# Minibinder design against NADPH-dependent 7-cyano-7-deazaguanine reductase

The target was a bacterial NADPH-dependent 7-cyano-7-deazaguanine reductase.

Target sequence: MDFTETPSADQLETFPNPKPGRDYSIEIICPEFTSVCPKTGQPDYGTIVFTYTPGEKCVELKSLKLYLQRFRNQGIFYEQVTNRLLDDFVEASQPVRCVVVSKWTPRGGISTNVTASYTAEQTRPG

Starting binder sequence: GLVNGEKLKEYKVEQGKYDIAIRFYREKDRLVAEIEIYDEEEDEDLYSQAMGGRKDMSFETAKNRAVEELNDAAKILGIEVDESFLNQ

This is the structural model for those sequences.
């Protein structure tokens, strides 16, 4: 496995949801996320929490771990990476709902949390 | 930089002290965009990320995604980007 690969939604593997149609929630807590601060070139450390109600597919955790590790050299702002993680997770798994929260270690005494959310559109029967 | 692969296309401009680029690569079986904002005066990367798409993603879709990311970063940095370089 090449950890220098560019992160891409295609790297997130999925498996069939065992209870399609059931309204249940999966919380995945990823405490070892790191990327690069654009301004300083120093690592940023964070915890990423994915909370989703699956549609037809659930996300396979080893692939998610490896996908997240590929951000370690990406010089990206907290706001951008959080939304990128949401977009990629949604593209791969097509959930009913998904929330991504990123929780970053303090800089200058200030802690940042970023929350991004997605809800699938529903079509009313004709 | 960030991408190991065959370089396909580069859009690049020098805008004041900023060097701004979007580069496209074929990395294995996917199209990858690298986005960079470099400050010549401070001699530092202000922004550098790469993003991969699906195997069947069109170039136009990948370009639009990359431009959106560039514009978002520029807003955060307070940089106004003249997008005319993207019409090459």
């Amino acid at each position: 496995m090449d950890f220098t690969e560019t992160p891409s939604a295609d790297q997130l593997e999925t498996f069939p949801n065992p209870k399609p149609g059931r309204d249940y929630s999966i919380e995945i807590i990823c405490p070892e996320f790191t990327s690069v601060c654009p301004k300083t070139g120093q690592p940023d450390y964070g915890t990423i929490v994915f909370t989703y109600t699956p549609g037809e597919k659930c996300v396979e955790l080893k692939s998610l771990k490896l996908y997240l590790q590929r951000f370690r050299n990406q010089g990206i702002f907290y706001e951008q990476v959080t939304n990128r993680l949401l977009d990629d997770f949604v593209e791969a798994s097509q959930p009913v709902r998904c929330v991504v929260v990123s929780k970053w270690t303090p800089r200058g005494g200030i802690s940042t949390n970023v929350t991004a959310s997605y809800t699938a559109e529903q079509t009313r029967p004709g | 930089g960030l991408v190991n692969g065959e370089k396909l296309k580069e859009y690049k401009v020098e805008q004041g002290k900023y060097d701004i680029a979007i580069r496209f690569y074929r990395e294995k079986d996917r199209l990858v965009a690298e986005i960079e904002i470099y400050d010549e005066e401070e001699d530092e990367d202000l922004y550098s990320q790469a993003m991969g798409g699906r195997k069947d993603m069109s170039f136009e879709t990948a370009k639009n995604r990359a431009v959106e990311e560039l514009n978002d970063a520029a807003k955060i940095l307070g940089i106004e980007v003249d997008e005319s370089f993207l019409n090459q």

All structures and binding outcomes reported here were computed by a model, and none was measured.

## Trial 1: E69→S

The starting sequence served as the first working design. Binder E69, in the helix, was hydrogen-bonded through its backbone to target Q80. With serine there, the variant ranked worse and could not be placed confidently on the target. Serine retains the backbone groups, so the loss may have reflected its weaker preference for a helix or the missing long, acidic side chain.

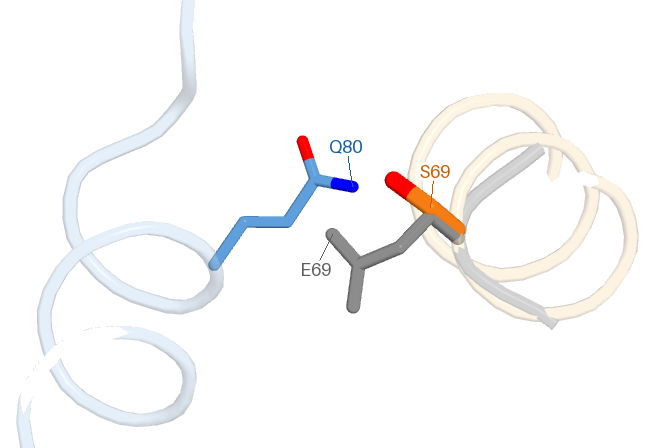
E69→S near target Q80, with the old side chain in gray, the new one in orange and target residues in blue. Each close-up shows one of several predicted models, with close polar atoms joined by dashes; the text counts only contacts that most of the models share.

## Trial 2: I76→F

Binder I76, farther along the helix, rested against target F77. The change to phenylalanine ranked worse, and no reliable complex was predicted. Both side chains are hydrophobic, which suggested a problem of shape: a broad, rigid ring may not have fitted where isoleucine did.

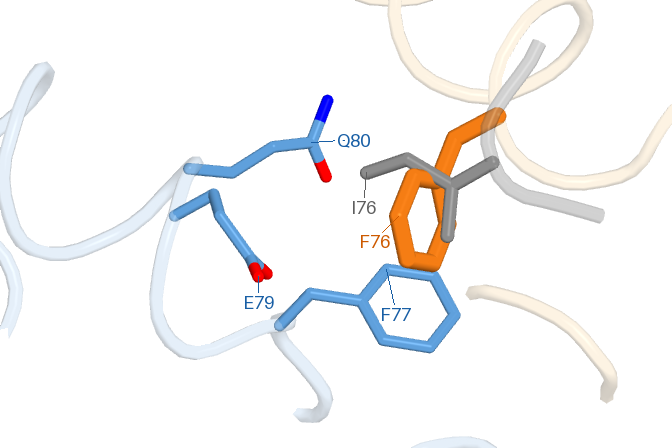
I76→F with target F77, E79 and Q80.

## Trial 3: E27→D/E69→D

Both changes shortened a binder glutamate while keeping its charge. E27, on the second strand, lay against target E5 and T6 and hydrogen-bonded to T6, including its backbone; E69 made the backbone bond to target Q80. The pair ranked worse, leaving the binding pose uncertain. Lost reach at 27 and aspartate's poor helix propensity at 69 were both plausible causes.

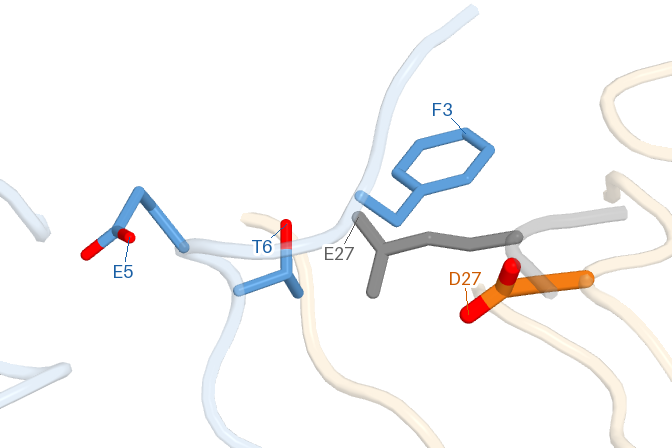
E27→D with target F3, E5 and T6.

## Trial 4: E69→I/D72→T

Binder E69 and D72, about a helical turn apart, both met target Q80, through a backbone hydrogen bond and packing, respectively. Replacing them gave a variant that ranked worse and had no dependable pose. Removing the negative charges or introducing β-branched residues into the helix could have been responsible, and neither change could be singled out.

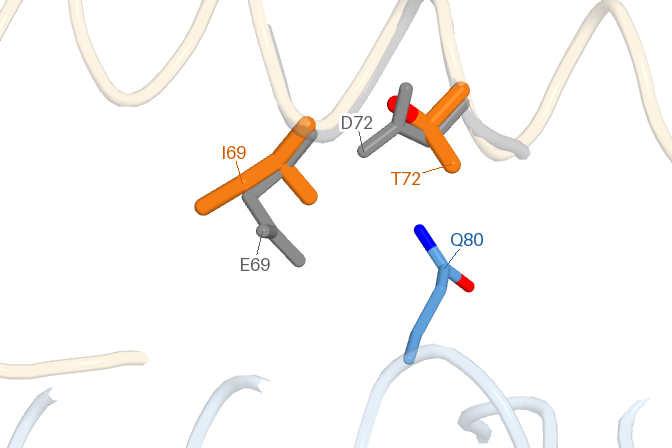
E69→I/D72→T near target Q80, with the variant superimposed on the earlier design's pose.

## Trial 5: D45→W/A73→N

Binder D45, in the loop before the fourth strand, grazed target P38, while A73 in the helix lightly contacted target F77 and Q80. This combination ranked worse, and the model did not settle on a binding mode. Tryptophan may have crowded the loop, or asparagine may have suited the helix and the nearby aromatic ring less well than alanine.

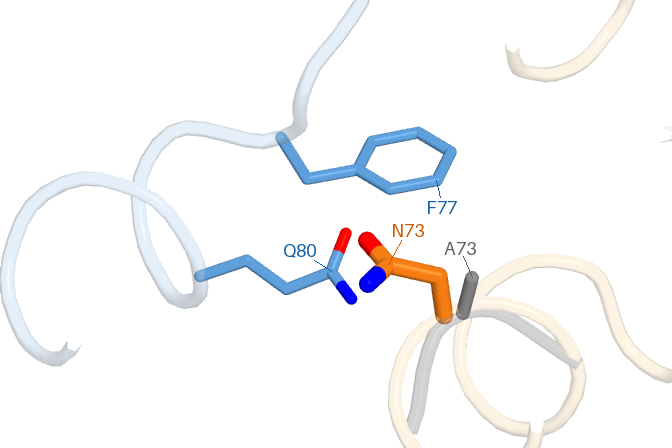
A73→N with target F77 and Q80, the variant superimposed on the earlier design's pose.

## Trial 6: E27→D

This trial shortened only binder E27, the partner of target E5 and T6. It too ranked worse, with no trustworthy pose. The change was therefore unfavorable by itself, whatever E69→D had contributed in trial 3. Since the charge was preserved, glutamate's extra methylene probably mattered for reaching T6.

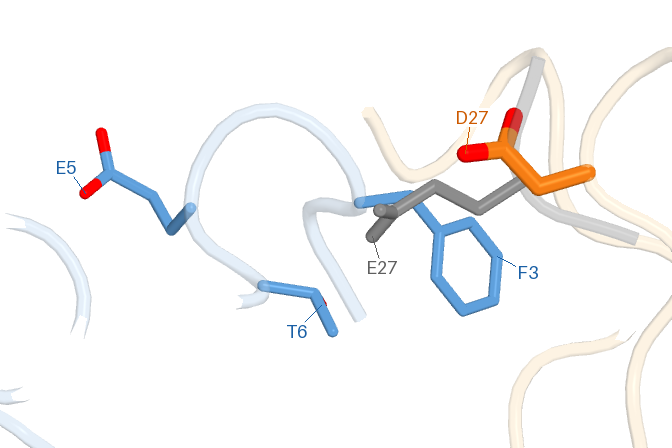
E27→D alone, with target F3, E5 and T6.

## Trial 7: Y47→V

Binder Y47, on the fourth strand, lay against target F77 and Q80 and hydrogen-bonded to Q80. The valine variant ranked better and became the working design.

V47 only brushed target G75 and F77, but binder Q49 gained a hydrogen bond to target Q80, and binder E69 formed a salt bridge with target R84. Removing the bulky ring may have let these neighbors approach the target's helix, and valine is also well suited to a strand.

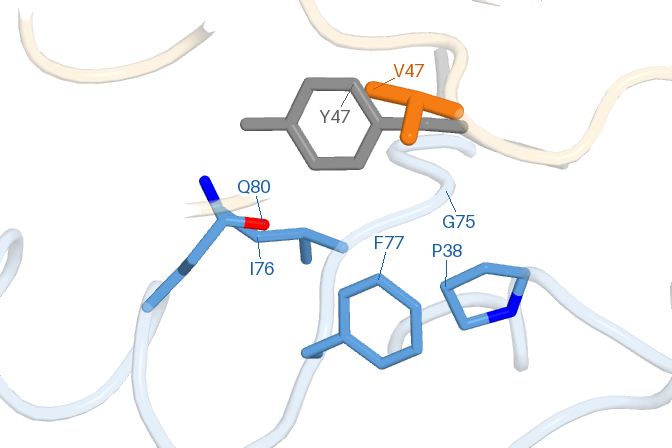
Y47→V with target P38, G75, I76, F77 and Q80.

## Trial 8: E44→A

Binder E44, a loop residue, made marginal contact with target K39. With alanine, the design ranked about the same, and the change was not kept. A44 had no persistent contact with the target. Despite their opposite charges, the glutamate and lysine had apparently contributed little as a pair.

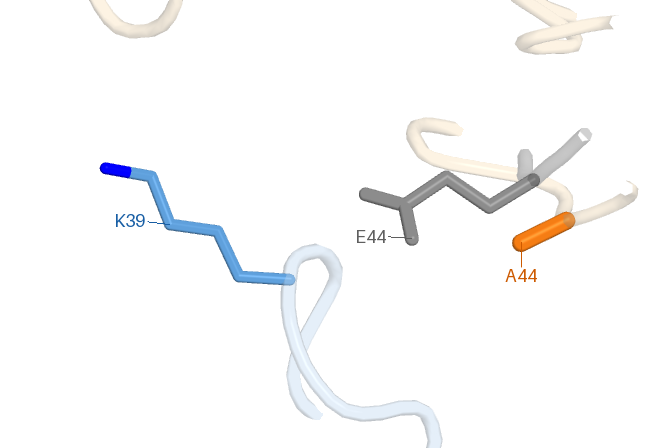
E44→A near target K39.

## Trial 9: E27→Q/G52→L

Binder E27 engaged target E5 and T6. Binder G52, on the fourth strand, formed a backbone-to-backbone hydrogen bond with target P7 and also bonded through its backbone to target S8. The variant ranked far worse, and its position on the target was unresolved. Leucine may have obstructed the close backbone approach that glycine allowed, although the loss of charge at 27 could also have contributed.

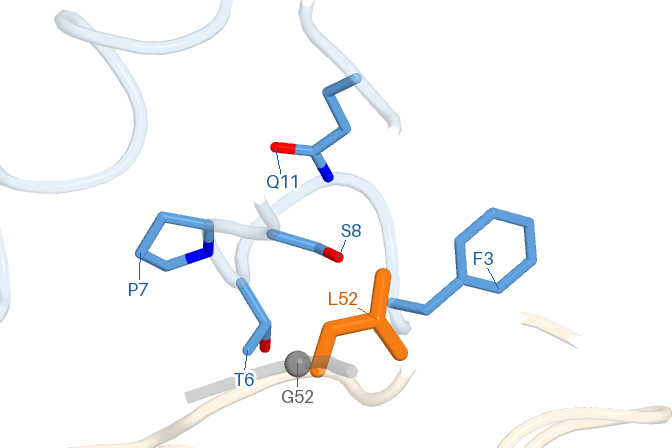
G52→L with target F3, T6, P7, S8 and Q11.

## Trial 10: Q49→M/D72→L

Binder Q49, on the fourth strand, leaned on target I76 and hydrogen-bonded to target Q80 and R84. Binder D72 by now only skimmed Q80. Making both hydrophobic produced a design that ranked worse.

M49 packed against target I76 and Q80, and L72 against Q80, but the hydrogen bonds from position 49 disappeared, as did the salt bridge from binder E69 to target R84. Added packing apparently did not make up for the lost polar interactions, though the two changes were not separated.

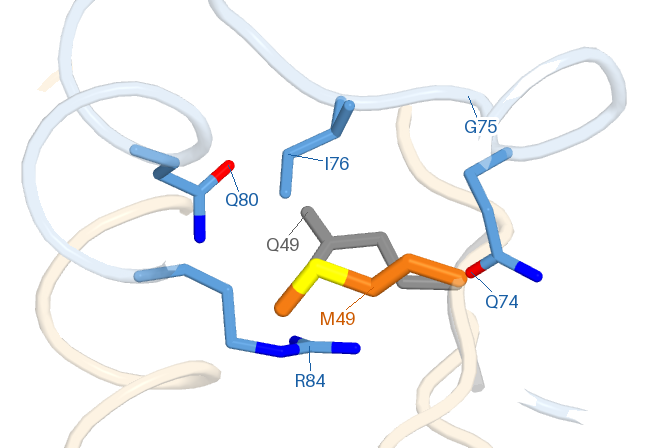
Q49→M with target Q74, G75, I76, Q80 and R84.

## Trial 11: R30→G

Binder R30, on the third strand, contacted target S8 and formed a salt bridge with target D10. Glycine ranked far worse and yielded no credible complex. It removed the positive charge facing D10 and probably also destabilized the strand, so the cost could not be attributed to the salt bridge alone.

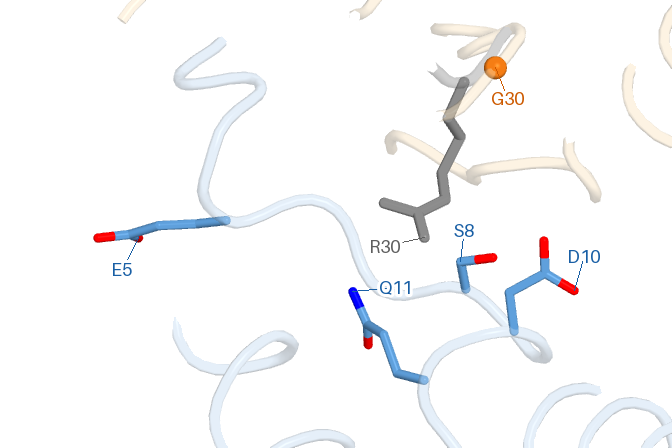
R30→G with target E5, S8, D10 and Q11.

## Trial 12: V3→Y

Binder V3, in the N-terminal loop, had a faint contact with target T6. The tyrosine variant ranked worse. Y3 found no lasting partner on the target, and neighboring binder L2 lost its packing against target N73. The larger ring may have displaced this end of the binder.

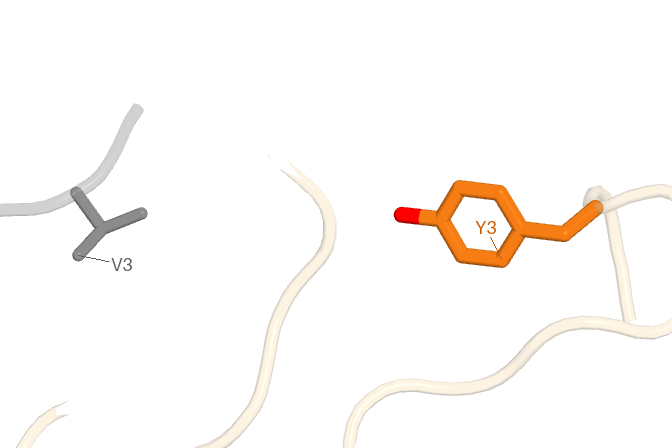
V3→Y, with the old binder superimposed on the new pose and no target residue close enough to be drawn.

## Trial 13: D45→G

Binder D45, just ahead of the fourth strand, still made only slight contact with target P38. Removing its side chain gave a variant that ranked far better, and this became the working design.

G45 itself only grazed target P38, K39 and T40. However, binder L46 gained a backbone-to-backbone hydrogen bond with P38, binder V47 settled against target F77, and binder L2 reached target Q74. In exchange, salt bridges from binder K28 to target D2 and from binder E69 to target R84 were lost, along with a backbone hydrogen bond from binder G53 to target S8. Glycine's small size and backbone freedom probably let the loop fit more closely against the target.

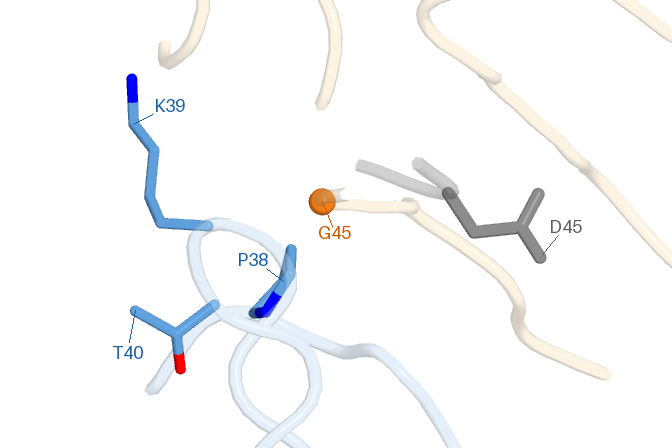
D45→G with target P38, K39 and T40, the old binder superimposed on the new pose.

## Trial 14: M51→V

Binder M51, on the fourth strand, lay against target R84. Valine at this position ranked far worse.

V51 still contacted R84, but the recent gains of binder L46, V47 and L2 with target P38, F77 and Q74, respectively, vanished. Instead, binder K28 paired with target D2, and binder R30 and G53 hydrogen-bonded to target S8. The shorter, branched side chain may have shifted the binder toward the target's N-terminal segment at the expense of the other end of the strand.

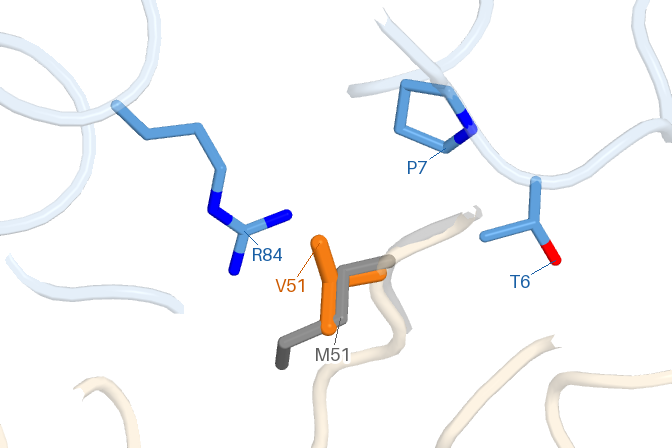
M51→V with target T6, P7 and R84.

## Trial 15: K28→D

Binder K28, in the loop between the second and third strands, packed against target E5 and formed a salt bridge with it. Reversing the charge ranked worse. D28 kept no stable target contact, while binder E27 and R30 lost their packing against target E5 and S8, respectively. Repulsion from the target's acidic N-terminal segment was the likely cause.

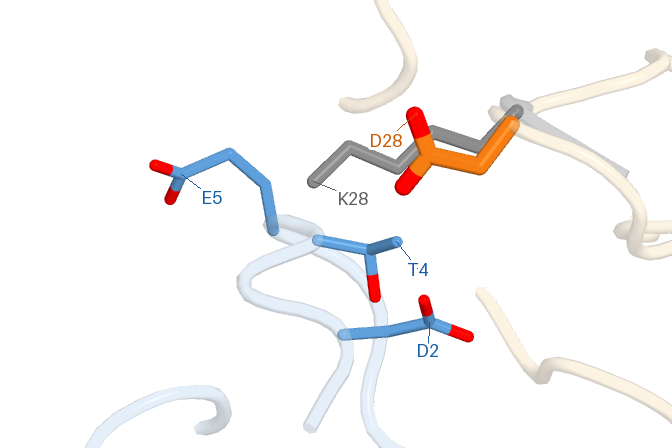
K28→D with target D2, T4 and E5.

## Trial 16: L46→A/S48→Q

Binder L46 in the loop and S48 on the fourth strand formed backbone-to-backbone hydrogen bonds with target P38 and G75, respectively. The double change ranked better and was carried into the working design.

Both bonds survived, as expected for interactions that need no particular side chain, and binder K28 regained its salt bridge with target D2. The local contacts did not explain the improvement, and neither change could be credited alone.

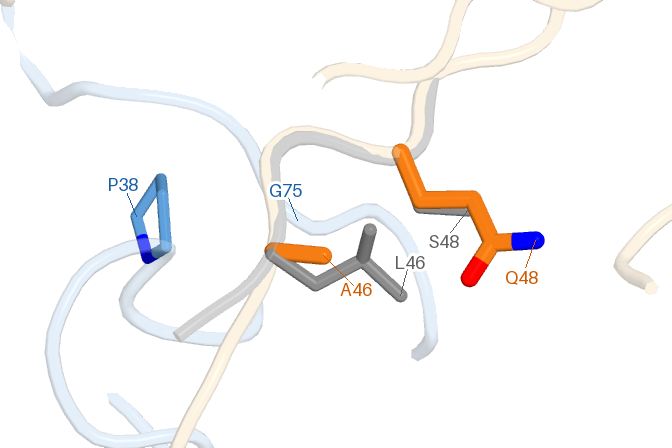
L46→A/S48→Q with target P38 and G75.

## Trial 17: R30→A/G45→P

Binder R30 formed a salt bridge with target D10, and binder G45 lay lightly along target P38 through G41. Together, the changes ranked far worse.

A30 only brushed target T4, and P45 only P38. Binder E27 shifted onto target T4, losing its packing with E5 and its bond to the T6 backbone. Binder K28 lost its salt bridge to E5, while binder R54 came against D10. The missing arginine may have unsettled this region, and proline may have overconstrained the loop; their shares were unknown.

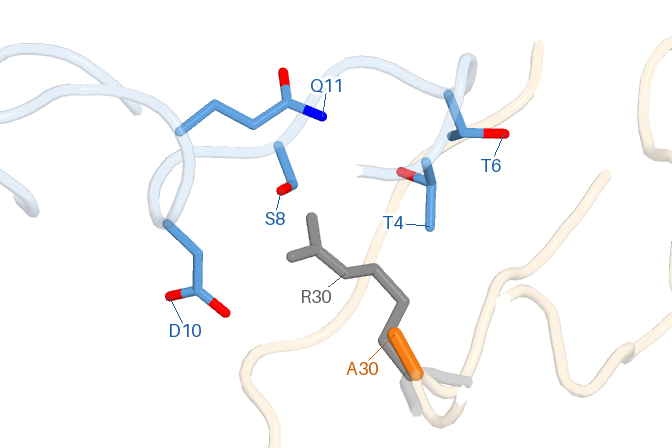
R30→A with target T4, T6, S8, D10 and Q11.

## Trial 18: G45→Q

Here binder G45, alongside target P38 through G41, was changed alone. Glutamine ranked far worse. Q45 grazed only target P38 and K39, binder E44 lost its packing against target T40, and binder L2 left target Q74. Because neutral glutamine and acidic aspartate both trailed glycine, its advantage probably came from size or flexibility more than from lack of charge.

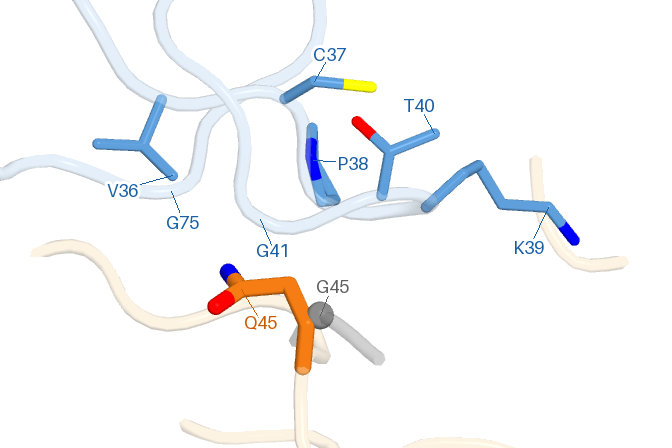
G45→Q with target V36 through G41 and G75.

## Final design

The best design overall was that of trial 16, carrying D45→G/L46→A/Y47→V/S48→Q. It ranked far better than the starting binder, and its interface was predicted with confidence.

Final binder sequence: GLVNGEKLKEYKVEQGKYDIAIRFYREKDRLVAEIEIYDEEEDEGAVQQAMGGRKDMSFETAKNRAVEELNDAAKILGIEVDESFLNQ

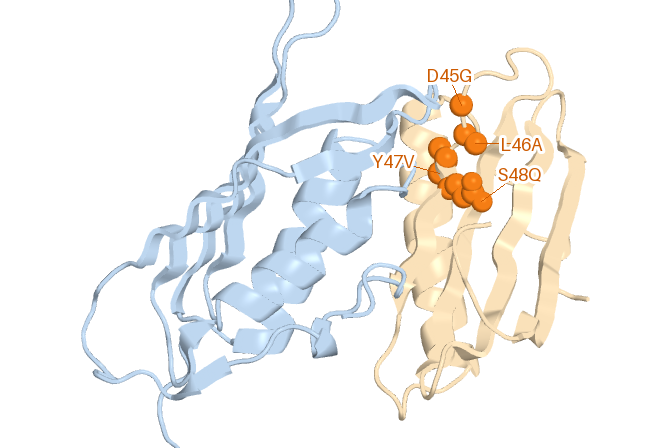
The final complex, with the target in pale blue, the binder in pale orange and side chains that differ from the start as orange spheres.

## What the predictions favor

The predictions favored a binder whose fourth strand and preceding loop lay close to the target. Binder A46, Q48, A50 and G52 carried backbone hydrogen bonds to target P38, G75, Q74 and R84, and P7 and S8, respectively. Glycine at binder position 45 and compact valine at 47 appeared to permit this fit, whereas methionine was preferred to the shorter valine at 51, against target R84. Keeping glycine at 52 also seemed prudent, although it was never changed alone.

Facing the target's N-terminal segment, the favored binder residues were long and charged: E27 to reach T6, K28 for D2 and E5, and R30 for D10. Binder R54, never varied, paired with target E91. Target F77 was met by aliphatic binder residues V47, I76 and L77, and target Q80 by polar Q49 and E69.

The rankings argued against aromatic residues at binder positions 3, 47 and 76, a side chain at 45, shortening E27, E69 or M51, and giving up the positive charge at 28 or 30. They also disfavored making 49 and 72 hydrophobic together. Better predicted binding came mainly where smaller side chains appeared to let neighboring residues engage the target.